Designing a minibinder against a DUF433 domain-containing protein

The site on this cyanobacterial DUF433 domain-containing protein posed a mixed chemical problem. One helix displayed tyrosine and leucines next to glutamates, while a neighbouring patch carried arginines. A binder had to cover nonpolar surface without leaving buried charges unpaired.

The target sequence was: MSQAVVNIGSLITTSPDLQSGRPIIAGTGTSVRRIVTLYKQGDSADKIVADKPYLTLAQVHAALAYYYANQQIIDQDLEAEATEYERLASQLS

The starting design, a 66-residue helical minibinder, was: PSPEETIRQVEEFIENGTNLAVAVIYLQVLRREGVDVHGVARRAARRFNQLDIGFYAEAKAAELIQ

This is the structural model for those sequences.
């Protein structure tokens, strides 16, 4: 019994109404930014799935592939968050 | 404000899911002043994960958990 071929691009979705248009894993509340953040902290895809068992390895790897295809945009978004944090820290300390 | 007042405000931010970056910044200040913030920082990190937001602040909270 064969199964339909999965379109890898369909595993990641964007919508102006979801997370301010940021990419998420389709059908979940998990953003590509979350996966990238965990991966950069040293978590393997296997560990991410172990911690988030509602995700599949295919979904996690799709998020990472999406990141590498759109790396500059996503890195700039993450850097903007860090910059704003440090601005607030300077102001409040 | 006293450390106790600051912690109460931080806990309110965590509970409401608002101003989470400010909450972690306040915890960093308290830690520099010698206050044990480990438990509150863990709760903050857990809240970030639930909301799937604030990734830089979440990493800063994780630094305070040890």
């Amino acid at each position: 019994m064969s199964q339909a071929v999965v379109n890898i691009g369909s595993l990641i979705t964007t919508s102006p109404d979801l997370q301010s248009g940021r990419p998420i894993i389709a059908g979940t509340g998990t953003s590509v930014r979350r996966i990238v953040t965990l991966y950069k902290q040293g978590d393997s895809a296997d560990k991410i799935v172990a911690d988030k068992p509602y995700l599949t390895l295919a979904q996690v790897h799709a998020a990472l592939a999406y990141y590498y295809a759109n790396q500059q945009i996503i890195d700039q978004d993450l850097e903007a968050e860090a910059t704003e944090y440090e601005r607030l820290a300077s102001q409040l300390s | 404000p006293s450390p106790e007042e600051t912690i109460r405000q931080v806990e309110e931010f965590i509970e409401n899911g608002t101003n989470l970056a400010v909450a972690v910044i306040y915890l960093q200040v308290l830690r520099r002043e010698g206050v044990d913030v480990h438990g509150v920082a863990r709760r903050a990190a857990r809240r970030f994960n639930q909301l799937d937001i604030g990734f830089y602040a979440e990493a800063k909270a994780a630094e305070l958990i040890q």

All structures described here, and all gains, losses and ties, were computational estimates rather than measurements.

The first candidate had glutamine in place of the binder's Glu58, and the predicted effect on binding, judged against the start, was a large reduction. Glu58, on helix 4, had formed a salt bridge with target Arg34, whereas the variant could not be placed reliably on the target. Glutamine keeps glutamate's shape without its charge, which suggested that the charge mattered.

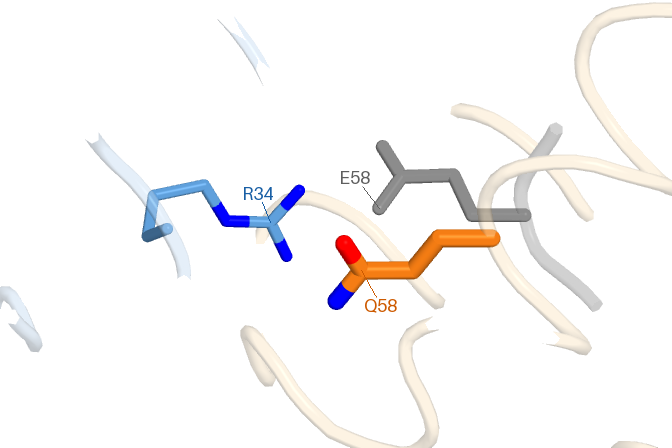
Glutamine (orange) in place of Glu58 (gray), overlaid on the earlier pose, with target Arg34 (blue). Only one of the repeated predictions is pictured each time, with dashes for its possible hydrogen bonds; a bond that most other predictions lack is treated as absent in the text.

With glutamate in place of Asn49, there was reason to expect neither stronger nor weaker binding. On helix 3, the asparagine had only grazed target Arg34 and Lys52, and glutamate made a salt bridge to Lys52. An exposed ion pair competes with water, which may have limited its value. The replacement was not kept.

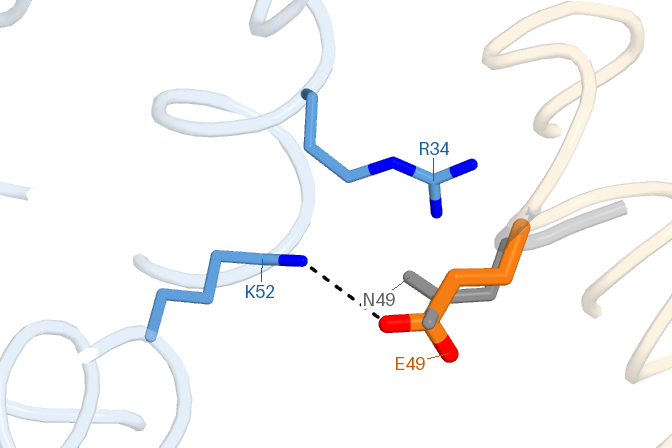
Glutamate in place of Asn49, with target Arg34 and Lys52.

Another candidate combined tyrosine in place of Ile25, serine in place of Asp52 and lysine in place of Tyr56. The computed verdict was a severely impaired binder. Ile25, on helix 2, had rested against target Tyr85, Leu88, Ala89 and Leu92. Asp52, in a loop, had hydrogen-bonded to target Ser31 and paired with Arg34. Tyr56, on helix 4, had covered target Glu81, Ala82, Tyr85 and Glu86. No dependable complex emerged, and the loss could not be assigned to one replacement.

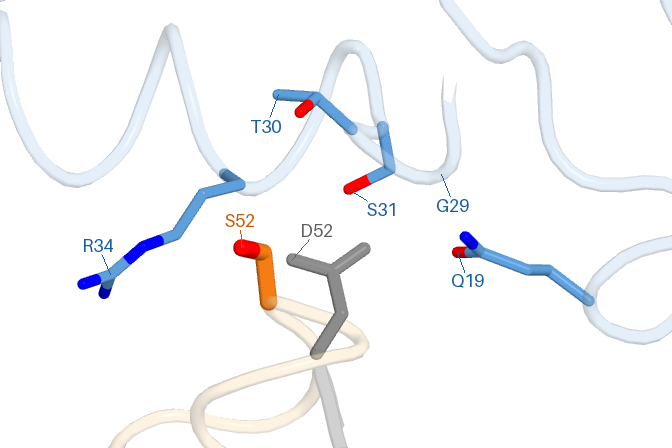
Serine in place of Asp52, with target Gln19, Ser31 and Arg34.

Given tryptophan in place of Tyr56 alone, the complex was expected to be much less stable. Besides packing along the target helix, the tyrosine had hydrogen-bonded to target Glu86 and, through its backbone, to Glu81. The larger ring may have fitted less well, but the variant's placement was too uncertain to tell.

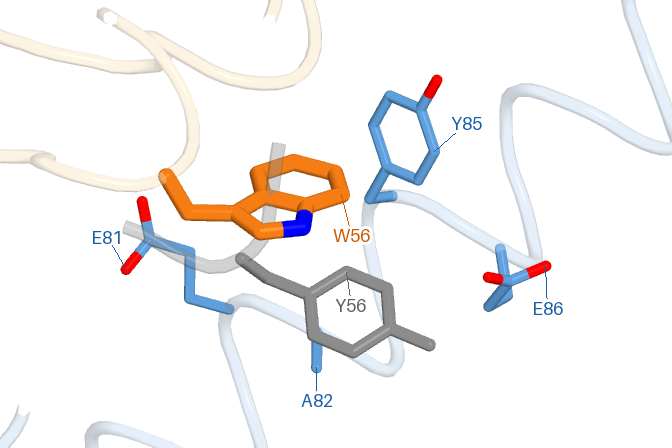
Tryptophan in place of Tyr56, with target Glu81, Ala82, Tyr85 and Glu86.

Introduced into the starting design, tyrosine in place of Ala59 produced no net change in predicted binding. The alanine, on helix 4, had no consistent partner. Tyrosine merely brushed target Gln41, while elsewhere the binder's Tyr26 lost its packing against target Leu92. The ring apparently found little to cover and was not retained.

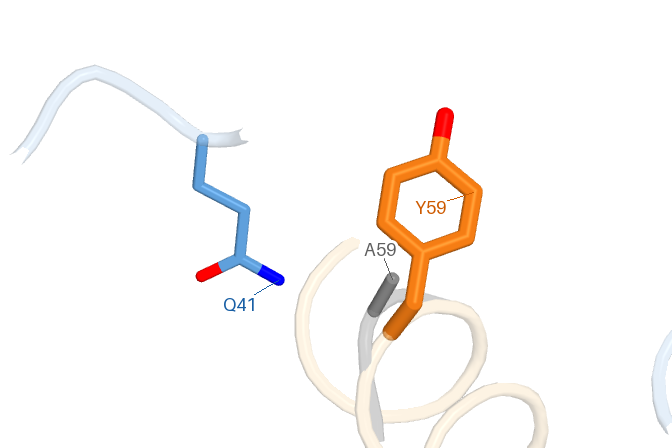
Tyrosine in place of Ala59, with target Gln41.

Predicted binding deteriorated sharply with tyrosine in place of Glu58. The carboxylate that had paired with target Arg34 was gone, and no credible arrangement was found. Neither an amide nor an aromatic ring had substituted for it, strengthening the case for a negative charge here.

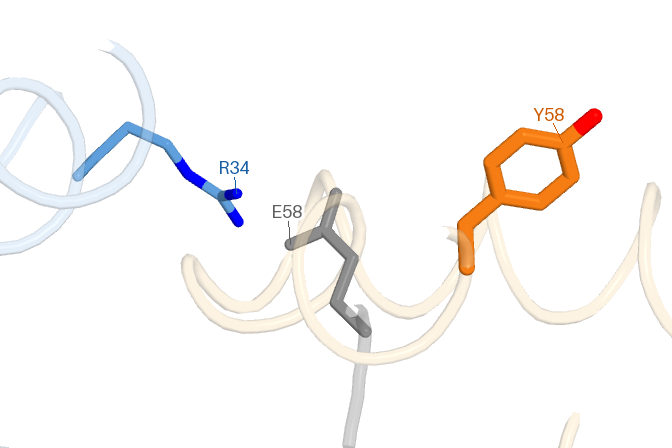
Tyrosine in place of Glu58, overlaid on the earlier pose, with target Arg34.

The modelled effect of phenylalanine in place of Ile25 was a large reduction in binding. Isoleucine had nestled among target Tyr85, Leu88, Ala89 and Leu92, but the variant had no well-defined position. Both residues are hydrophobic, so shape was the likelier issue: a broad, rigid ring may not fit where a compact, branched chain does.

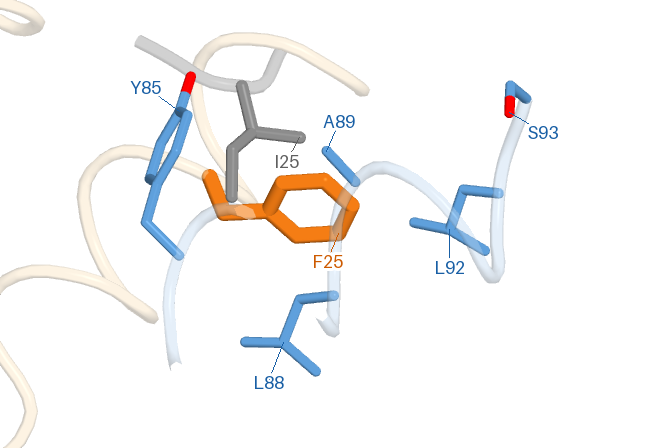
Phenylalanine in place of Ile25, with target Tyr85, Leu88, Ala89 and Leu92.

Much weaker binding was expected from glutamate in place of Gln28 together with leucines in place of Gly54 and Phe55. Gln28, on helix 2, had hydrogen-bonded to target Tyr85, and the loop residue Gly54 had just reached target Glu81. Phe55, on helix 4, had lain against target Arg33 and Arg34, with its backbone bonded to Glu81. The resulting complex was unreliable, and the three effects could not be separated.

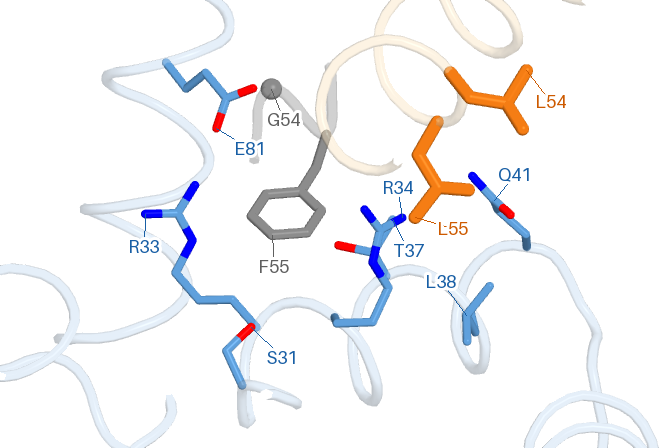
Leucines in place of Gly54 and Phe55, overlaid on the earlier pose, with target Arg33, Arg34 and Glu81.

For glutamate in place of Gly54, the predicted verdict was a far poorer binder. Glycine's light contact with target Glu81 gave way to an unresolved interface. Charge repulsion was one possible cause, but glycine also permits tight approaches and backbone angles that other residues resist.

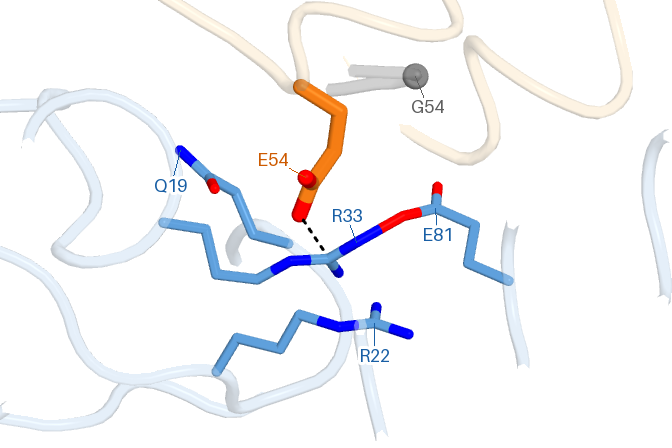
Glutamate in place of Gly54, with target Gln19, Arg22, Arg33 and Glu81.

Once the binder acquired aspartate in place of Asn49, the complex was predicted to be more stable, and this candidate became the best design so far. Glancing contacts with target Arg34 and Lys52 were succeeded by a salt bridge to Lys52. Glutamate had made that bridge without benefit, so the contact alone did not explain the gain. Perhaps the shorter aspartate gave up less freedom in forming it.

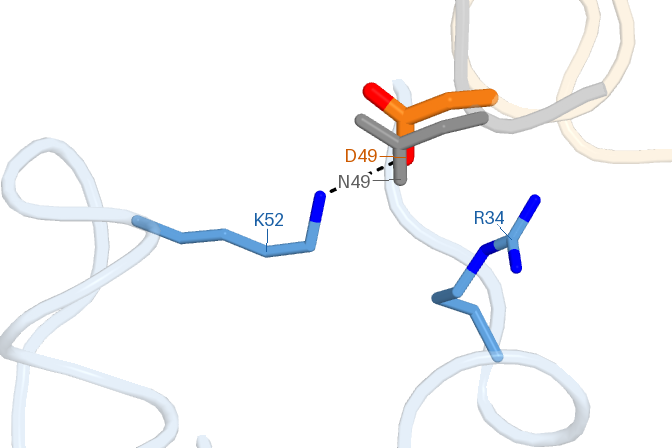
Aspartate in place of Asn49, with target Arg34 and Lys52.

Introduced into this Asp49 design, methionine in place of Gly54 produced a large loss in computed binding. In that background the glycine had made a backbone hydrogen bond to target Glu81, whereas the variant settled nowhere convincingly. Because methionine is uncharged, crowding or backbone strain accounted for the results at this position better than repulsion alone.

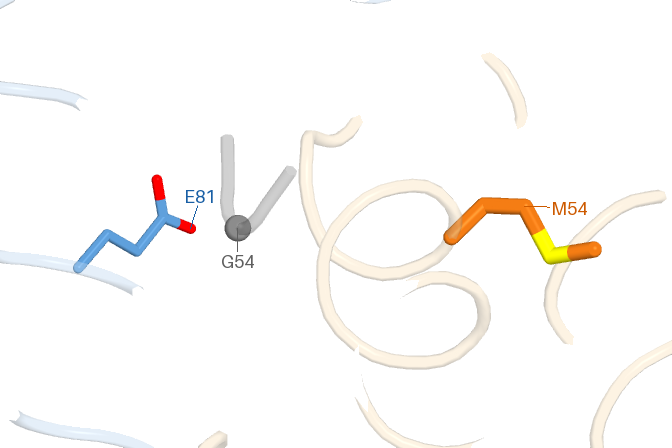
Methionine in place of Gly54, overlaid on the earlier pose, with target Glu81.

Predicted binding improved with lysine in place of Ala62, which was carried forward with Asp49. The alanine, on helix 4, had made no lasting contact, and lysine only skimmed target Gln41. Elsewhere, the binder's Gln28 gained packing against target Tyr85, its Asp49 a salt bridge with target Arg34, and its Phe55 contact with target Leu78. The benefit may therefore have come indirectly, through better seating.

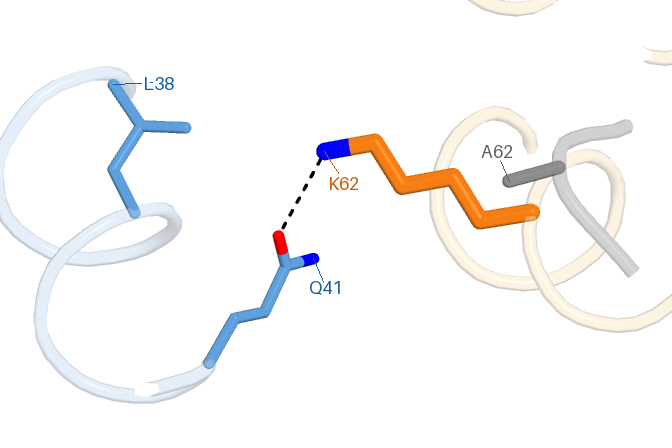
Lysine in place of Ala62, with target Leu38 and Gln41.

The next candidate had histidine in place of Tyr26, glutamate in place of Asp52 and glutamine in place of Tyr56. Against the best design so far, the predicted effect was reduced binding. Position 26, on helix 2, lost its faint contact with target Leu92. Glu52 preserved the bonds to target Ser31 and Arg34, but not aspartate's hydrogen bond to Gln19. Gln56 still met target Glu81, Ala82 and Tyr85 but lost Glu86, and the binder's Gln28 stopped packing against Tyr85. Any of these losses could have contributed.

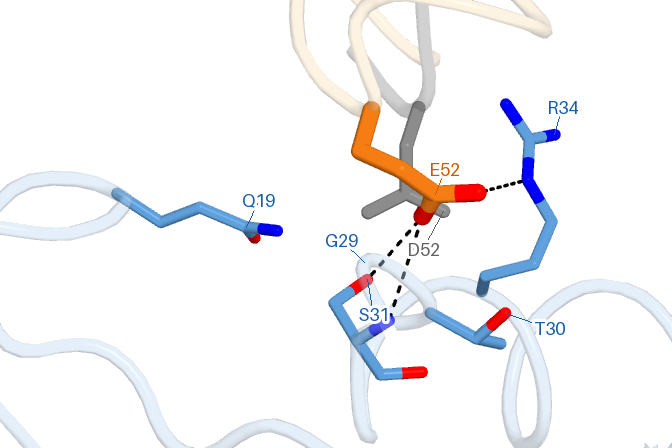
Glutamate in place of Asp52, with target Gln19, Thr30, Ser31 and Arg34.

There was reason to expect that glutamate in place of Gln28, by itself, made binding much weaker. Glutamine had both packed against and hydrogen-bonded to target Tyr85, and the variant yielded no trustworthy structure. The replacement removed a hydrogen-bond donor and added a charge, plausibly a costly exchange beside a nonpolar patch.

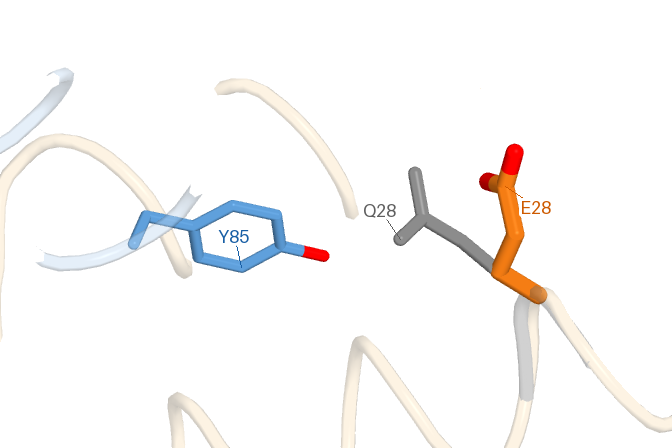
Glutamate in place of Gln28, overlaid on the earlier pose, with target Tyr85.

Lysine in place of His38, methionine in place of Phe48 and glutamine in place of Ala59 came together. The computed verdict was an improved binder, and all three were kept. On helix 3, position 38 still had no regular target partner, and position 48 retained its backbone hydrogen bond to target Arg34. Gln59 grazed target Gln41, as alanine had in this background. The binder's loop residue Ile53 gained a backbone hydrogen bond to Arg34, which may have helped, but no single replacement could be credited.

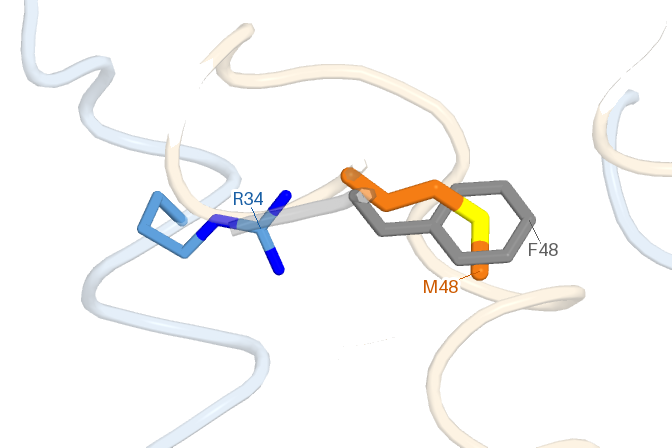
Methionine in place of Phe48, with target Arg34.

With glutamine in place of Phe55, tryptophan in place of Tyr56 and asparagine in place of Lys62, the complex was expected to be far less stable. Phe55 had packed against target Arg33, Arg34 and Leu78, while glutamine scarcely reached Arg34 and Glu81. Trp56 kept much of tyrosine's packing and the hydrogen bond to target Glu86. Asn62 lost a hydrogen bond that lysine had by then formed with target Gln41. The binder's Gln28, Val29 and Asp52 also lost contacts. Since tryptophan alone had fared badly earlier, the missing phenyl ring could not take all the blame.

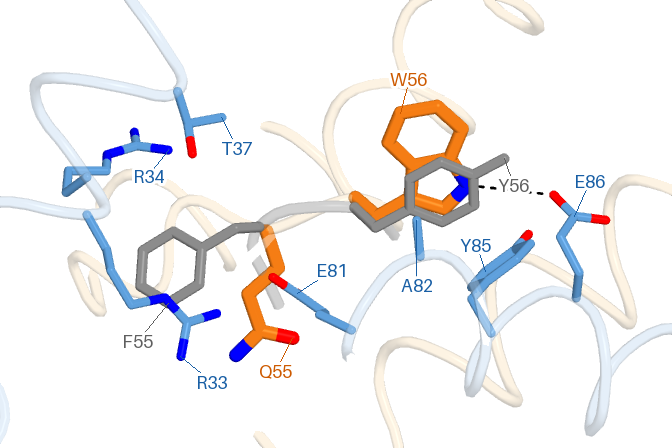
Glutamine in place of Phe55 and tryptophan in place of Tyr56, with target Arg33, Arg34, Glu81, Tyr85 and Glu86.

The best design overall carried Lys38, Met48, Asp49, Gln59 and Lys62. It was predicted to bind far better than the start, with a confidently modelled interface.

Its sequence was: PSPEETIRQVEEFIENGTNLAVAVIYLQVLRREGVDVKGVARRAARRMDQLDIGFYAEQKAKELIQ

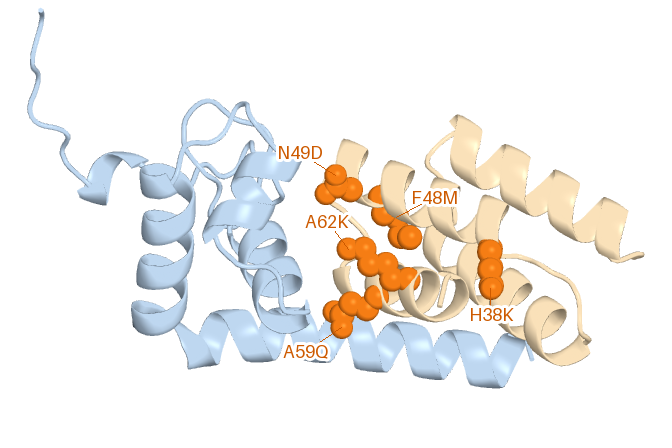
The final complex, with the target pale blue, the binder pale orange and side chains differing from the start as orange spheres.

The predictions favored a binder that matched each half of the site. Along the target helix bearing Tyr85 and Leu92, this meant compact nonpolar side chains, notably the binder's Ile25, with a neutral amide at 28 and tyrosine at 56. Around target Arg34 and Lys52, it meant carboxylates from the binder's Asp49, Asp52 and Glu58, with Phe55 lying against the arginines, although positions 52 and 55 were only changed in combinations. Glycine was preferred at binder position 54 and lysine at 62, while Lys38, Met48 and Gln59 were supported only as a group. The predictions argued against aromatic rings at 25, negative charge at 28, long side chains at 54, tryptophan at 56 and loss of the charge at 58.